Fitting a helical minibinder to a Ruminococcus phage tail protein

How can two helices cover a surface where greasy side chains lie close to acids and bases? This site on a phage tail protein from Ruminococcus mixes all three across its strands and loops. Burying nonpolar surface generally pays, but a polar group pulled out of water needs a new partner.

The target, possibly one domain of the protein: MTIQGLSFISKILSENEIPYSFGEWSGEIGYPYFVGDYTETEPLYEYAETEDTFMLTGTSRVSDAVLDLEKYKAKIRQLFPPEGLTECFPDGCAIAVMYSDSSYIPTGTDDLRRIQINLKIKEWRVK

The starting minibinder, 74 residues long: MSKEEEIEERFEKFIELIFFVFIDFIKEAIQIIKENGGKIDPEKFKKLKIQFVKILLSFLQSFKKQIIEILESQ

In silico complex, binder last:
Amino acid sequence: MTIQGLSFISKILSENEIPYSFGEWSGEIGYPYFVGDYTETEPLYEYAETEDTFMLTGTSRVSDAVLDLEKYKAKIRQLFPPEGLTECFPDGCAIAVMYSDSSYIPTGTDDLRRIQINLKIKEWRVK
Amino acid sequence: MSKEEEIEERFEKFIELIFFVFIDFIKEAIQIIKENGGKIDPEKFKKLKIQFVKILLSFLQSFKKQIIEILESQ
Repeated sequence: MTIQGLSFISKILSENEIPYSFGEWSGEIGYPYFVGDYTETEPLYEYAETEDTFMLTGTSRVSDAVLDLEKYKAKIRQLFPPEGLTECFPDGCAIAVMYSDSSYIPTGTDDLRRIQINLKIKEWRVK
Repeated sequence: MSKEEEIEERFEKFIELIFFVFIDFIKEAIQIIKENGGKIDPEKFKKLKIQFVKILLSFLQSFKKQIIEILESQ
């Protein structure tokens, strides 16, 4: 995934007041918060689009999790619908960001809930 | 660079972009066939076609905007 694509996703999340950091949470201590990361897929050939999974992992307290995490999941799905949010950049490169799925995952503690929201990312590069 | 030269450069980049989007559509259609025993799943293919059309329309609208900006520049 490119820096241009990471910047685009960060901009959309920030503009919509989603508490988000890439890699690790760097904001004020509190809940809820989201951390982004991604996995890459090797392109099939030189000019192929890249297709990555972007993982938004949200953490909240168990007492608030249904309201907080489900509320942000709904907002993220609205921002990045399954048909995709698309952008064509001035350099001729382009991105599409699509909601894929989500699941709750273990936290290792009784008082935290965690959701992983997966986005499918397609990037096209032209020279 | 003249406006005509700038428009030609943007058109060439746009055509290349559309070519790559079409290749992605073909690749995804082949994957659907592979996952369904050599036959295309009609529901998955319908969703893929809709997504492909939406992406093409979005990129066409972006290209149109870029051309208008060039034509209206000083």

All structures and binding effects here are computed, and however believable, none has been measured. Each variant is made from the incumbent, the best design so far. Substitutions are always in the binder.

What does I18V/F20P/Q74N do? Phe20, in helix 1, rests against the target's Tyr47 and Val126. Ile18 in the same helix and the terminal Gln74 have no steady target contact.

Prediction: The combination is computed to be unfavorable, and the starting design stays. No reliable bound arrangement emerges. Proline may disrupt the helix while removing an aromatic contact, though its effect is not isolated.

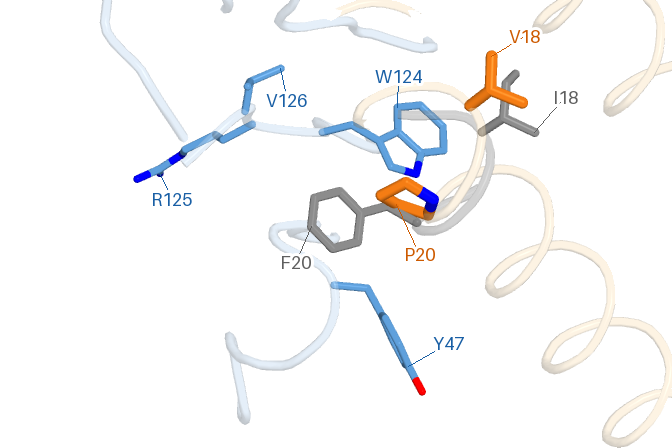
F20P and I18V near target Tyr47, Trp124 and Val126, with old side chains gray, new ones orange and target residues blue. Only one of the repeated predictions is pictured each time, with dashes for its possible hydrogen bonds; the text follows the consensus of the predictions, so the two can differ.

What follows from E16Q, which turns an acid into an amide? Glu16, in helix 1, lies against target Val126.

Prediction: Predicted affinity is higher, and this variant becomes the incumbent. Gln16 keeps the Val126 contact and adds a hydrogen bond to the backbone of target Lys127. That bond may explain the gain, which comes even though binder Ile55 loses touch with target Trp124.

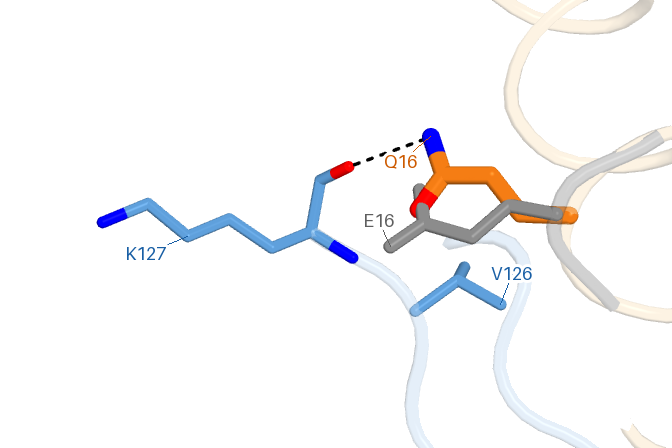
E16Q beside target Val126 and Lys127.

How does S58G fare? Ser58, in helix 2, forms a hydrogen bond with target Thr86.

Prediction: The substitution is predicted to be beneficial and is carried forward. Gly58 only grazes Thr86, but binder Lys13, Leu17 and Ile55 gain contacts with target Asp91, Cys88 and Trp124, respectively. Glycine usually costs helix stability, yet removing a side chain here may let both helices settle more closely.

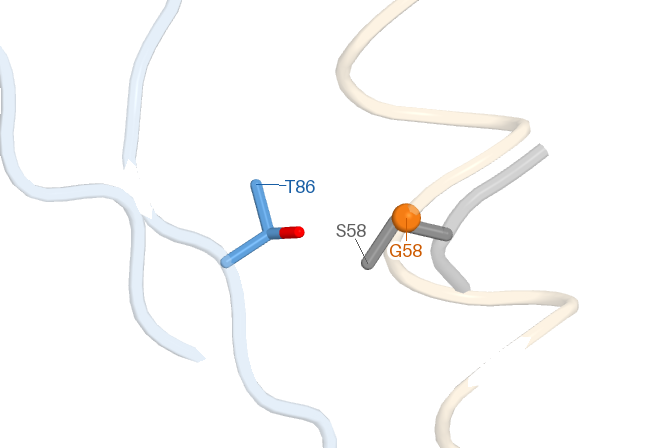
S58G beside target Thr86.

What happens with R10L? Arg10, in helix 1, leans on Pro90 in a target loop.

Prediction: Predicted affinity is lower, so Arg10 stays. Leucine makes no lasting target contact, and the salt bridge from binder Lys54 to target Glu83 disappears. Arginine's long chain probably supplies reach that leucine lacks.

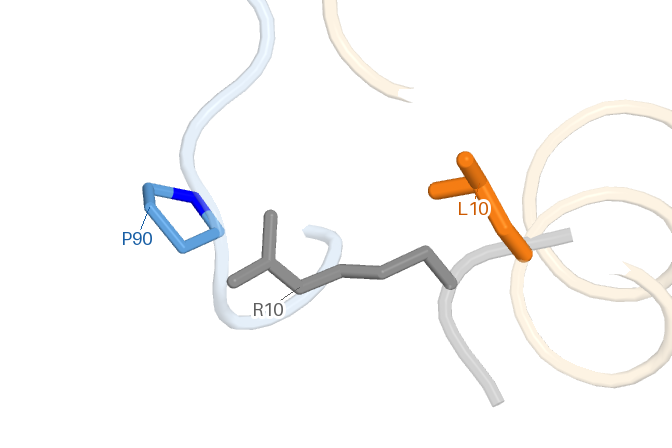
R10L near target Pro90.

What does the charge reversal K13E bring? Lys13, in helix 1, touches target Asp91, Gly92 and Val126.

Prediction: It is computed to be strongly unfavorable and is discarded. Glu13 retains only Val126. Binder Lys27 and Glu28 gain salt bridges, but packing against target Pro90, Cys88 and Ile95 is lost. Repulsion from Asp91 may be shifting the binder.

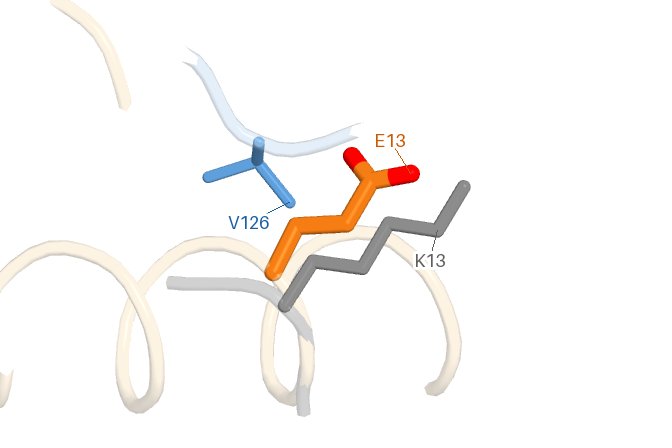
K13E near target Val126, with the old binder laid onto the new pose.

How does R10M/Q16Y/E28Y compare? Along helix 1, Arg10 touches target Pro90, and Gln16 meets target Val126 and the Lys127 backbone. Glu28 forms a salt bridge with target Lys122 while lying near target Glu51.

Prediction: Predicted affinity is much lower, and the incumbent stands. The binder cannot be placed with confidence. Three polar contact residues give way to more hydrophobic ones at once, so the blame cannot be divided.

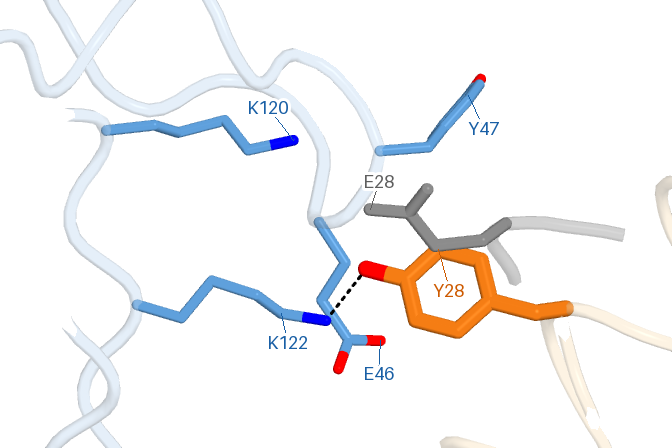
E28Y among target Glu46, Tyr47, Lys120 and Lys122.

And F20W/E28Y/S62T, which enlarges three side chains? Phe20 contacts target Tyr47 and Val126, and Glu28 pairs with target Lys122. Ser62, in helix 2, sits against target Cys88 and hydrogen-bonds to its backbone.

Prediction: The set is predicted to be severely deleterious and is dropped. With no dependable model of the complex, crowding and loss of the salt bridge remain only possible causes.

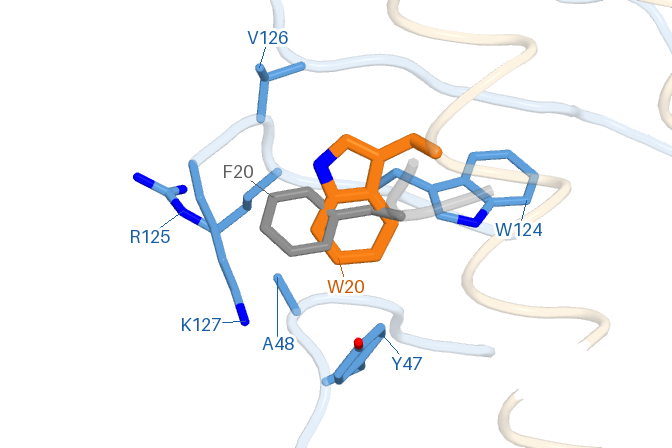
F20W near target Tyr47, Trp124, Arg125 and Val126.

What does S62G do alone? It removes the serine side chain that nestles against target Cys88, where Ser62 bonds to the backbone.

Prediction: Predicted affinity is far lower, and Ser62 is retained. No trustworthy pose results. The hydroxyl probably anchors helix 2 to the target strand, though added flexibility could also hurt. The same exchange helped at position 58, so each serine must be judged in its own surroundings.

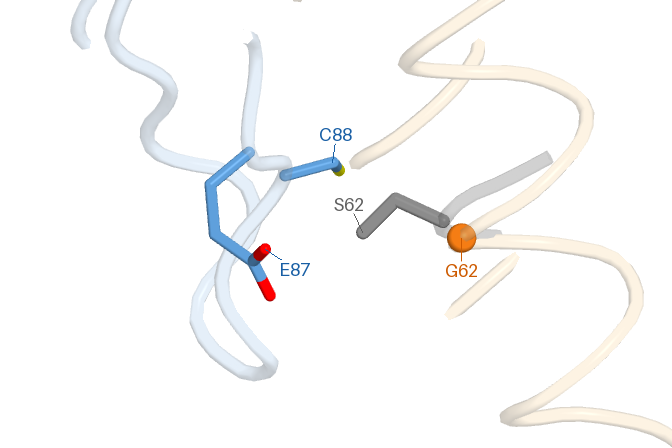
S62G near target Glu87 and Cys88, with the variant laid onto the earlier design's pose.

What comes of F20L? It replaces the ring lying on target Tyr47 and Val126 with a smaller, branched hydrocarbon.

Prediction: The change is computed to be favorable and joins the incumbent. Leu20 only brushes target Tyr47, Trp124, Arg125 and Val126, so the contacts do not explain the gain. Leucine may suit the helix better or fit with less strain.

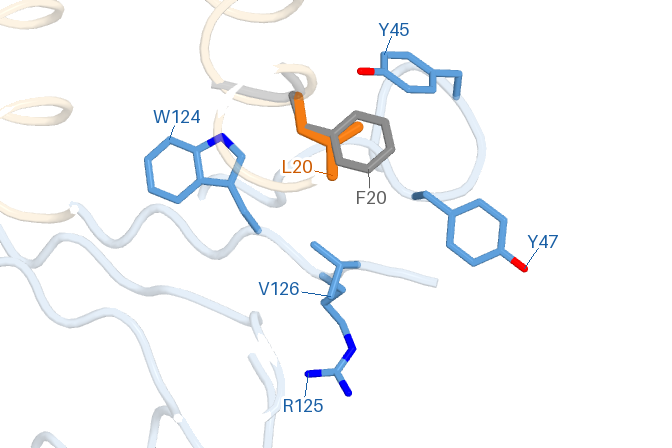
F20L among target Tyr47, Trp124, Arg125 and Val126.

How does Q66M turn out? Gln66, in helix 2, makes a hydrogen bond to the backbone of target Cys88.

Prediction: It is predicted to be neutral, and Gln66 stays. Methionine lies across target Cys88, Phe89 and Pro90, and this packing plausibly offsets the lost bond.

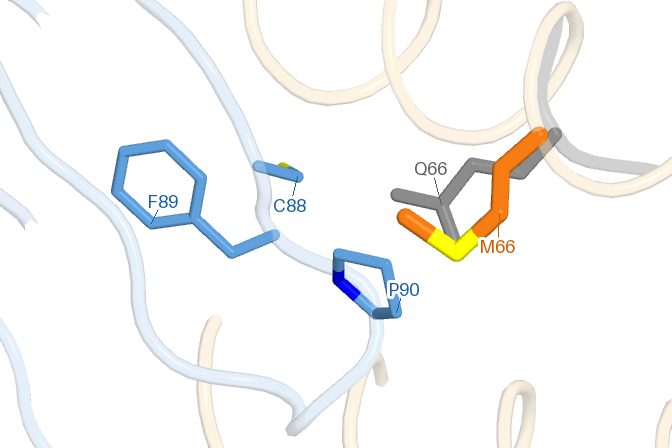
Q66M beside target Cys88, Phe89 and Pro90.

What about K13H? A shorter ring replaces the lysine that reaches target Asp91, Gly92 and Val126.

Prediction: The computed effect is unfavorable, leaving the incumbent in place. His13 keeps Gly92 and Val126 but loses Asp91. A stiff, polar, mostly uncharged ring may offer neither lysine's attraction to the acid nor its aliphatic surface.

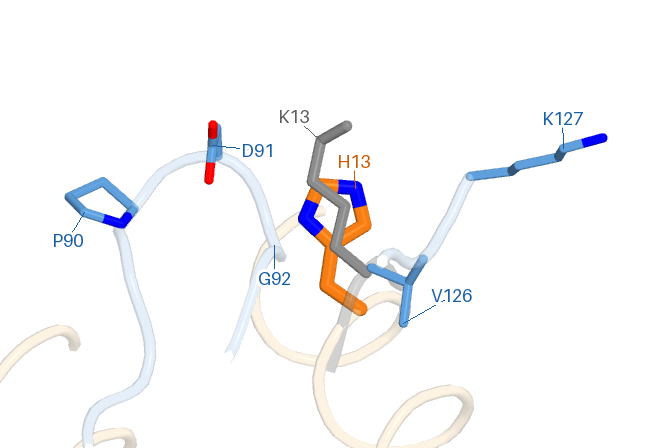
K13H near target Asp91, Gly92 and Val126.

What is the effect of E28N, which shortens and neutralizes the side chain? Glu28 pairs with target Lys122 but also sits near the like-charged target Glu49.

Prediction: The variant is predicted to be strongly deleterious and is set aside. Its placement on the target is uncertain. Losing the salt bridge may cost more than relieving the repulsion returns.

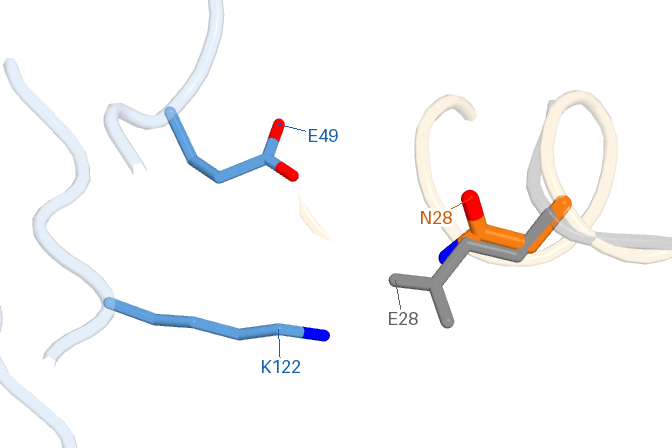
E28N near target Glu49 and Lys122, with the variant laid onto the earlier design's pose.

What if E28K reverses that same charge, between target Lys122 and Glu49?

Prediction: Predicted affinity is about unchanged, and Glu28 remains. Lys28 forms salt bridges with target Glu49 and Glu51 while facing the positive Lys122. This mixed patch seems to accept a long side chain of either charge, since each finds a partner.

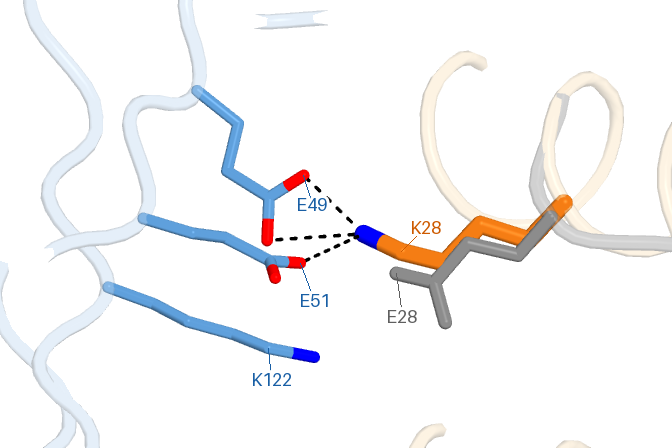
E28K among target Glu49, Glu51 and Lys122.

How does another reversal, K54E, behave? Lys54, in helix 2, rests on target Glu83, with no salt bridge in the incumbent.

Prediction: The predicted effect is neutral, and the substitution is not kept. Glu54 still touches Glu83, and binder Gln51 gains contact with target Met98. Charge at position 54 appears to matter little.

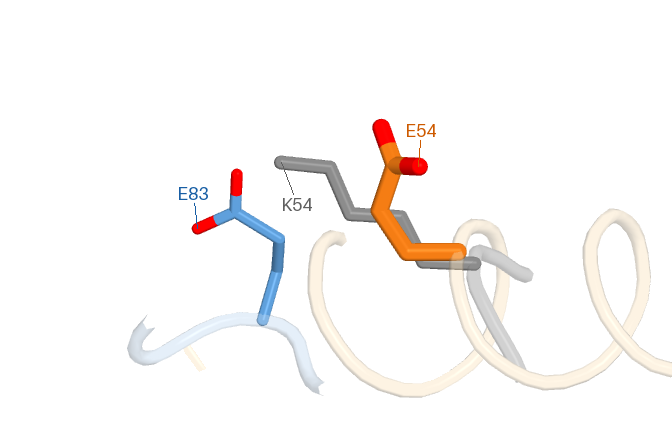
K54E beside target Glu83.

What does K13I/K54S/F59L yield? Lys13 meets target Asp91, Gly92 and Val126, and Lys54 meets target Glu83. Phe59, in helix 2, spreads over target Thr86, Glu87, Ala94, Ile95 and Trp124.

Prediction: Together they are predicted to be beneficial, and all three enter the incumbent. Ile13 lightly touches target Pro90, Gly92 and Val126. Ser54 hydrogen-bonds to the backbone of target Glu83 and Gly84, and Leu59 sits on target Thr86 and Cys88. Binder Leu17, Leu20 and Gln66 gain packing on target Val126, Trp124 and Pro90, respectively. New backbone bonds and a resettled core could both contribute, but no single substitution can claim the credit.

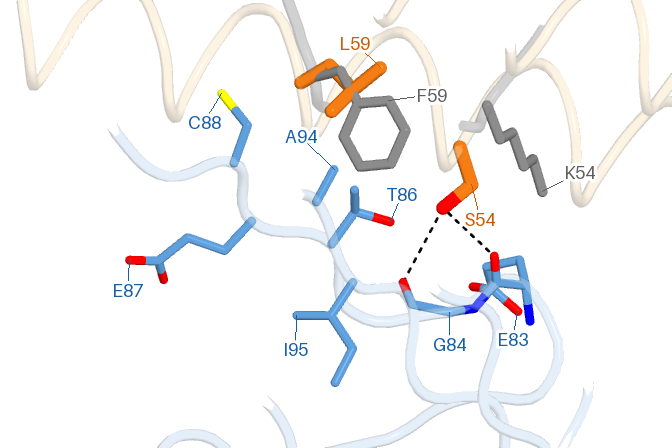
F59L and K54S near target Glu83, Gly84, Thr86 and Cys88.

Where does L20D/E28Y/Q66V lead? Leu20 lies against target Trp124 and Val126, and Glu28 pairs with target Lys122. Gln66 bonds to the target's Cys88 backbone and touches Pro90.

Prediction: The trio is computed to be highly unfavorable and is rejected. Asp20 scarcely reaches target Trp124 and Lys127, Tyr28 trades the salt bridge for a hydrogen bond to target Glu51, and Val66 keeps only Pro90. Binder Gln16 and Leu17 both lose Val126. Putting a charge on a nonpolar patch is a likely cost, though it is not tested alone.

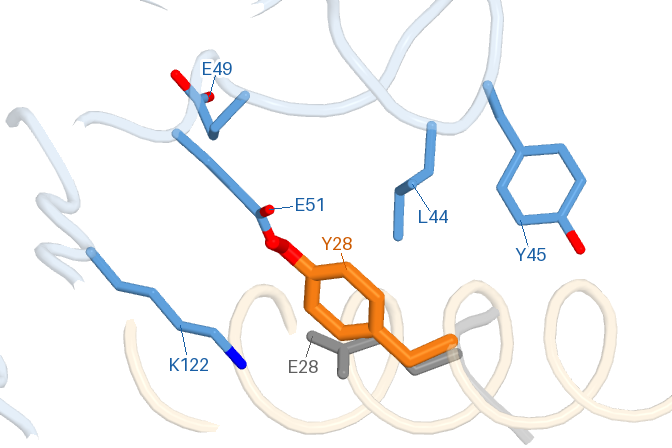
E28Y near target Glu49, Glu51 and Lys122.

The best design carries K13I/E16Q/F20L/K54S/S58G/F59L, with a confidently modelled interface and much higher predicted affinity than the start: MSKEEEIEERFEIFIQLIFLVFIDFIKEAIQIIKENGGKIDPEKFKKLKIQFVSILLGLLQSFKKQIIEILESQ

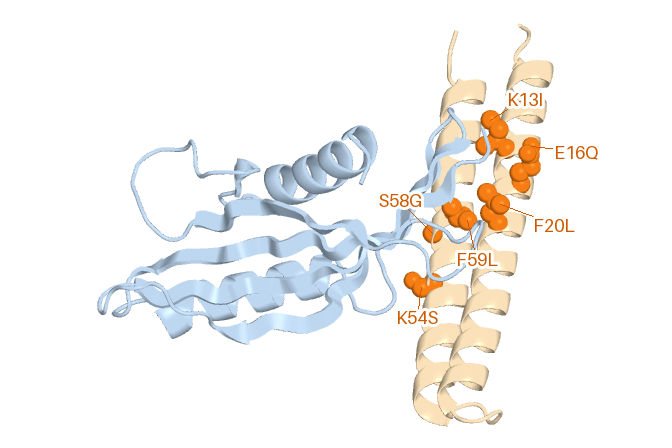
The final complex, with the target pale blue, the binder pale orange and side chains that differ from the start shown as orange spheres.

The predictions favor a core of medium-sized hydrophobic side chains. Binder Leu17, Leu20, Val21 and Ile55 gather around target Trp124, the two leucines also covering Val126, while binder Leu59 meets target Thr86 and Cys88. Leucine is preferred to phenylalanine at position 20, and glycine to serine at 58.

Around that core, they favor polar groups that reach the target backbone: binder Ser62 and Gln66 at Cys88, and Ser54 at Glu83 and Gly84, although methionine serves about equally at 66. Helix 1 does best with arginine's reach at 10, glutamine over glutamate at 16, and a long charged residue at 28. Isoleucine at 13, like Ser54 and Leu59, is supported only as part of a group.

The predictions argue against glutamate or histidine at binder position 13, leucine at 10, asparagine at 28 and glycine at 62. Proline, tryptophan or aspartate at 20 and tyrosine at 28 also deserve caution, though they appear only in unfavorable combinations.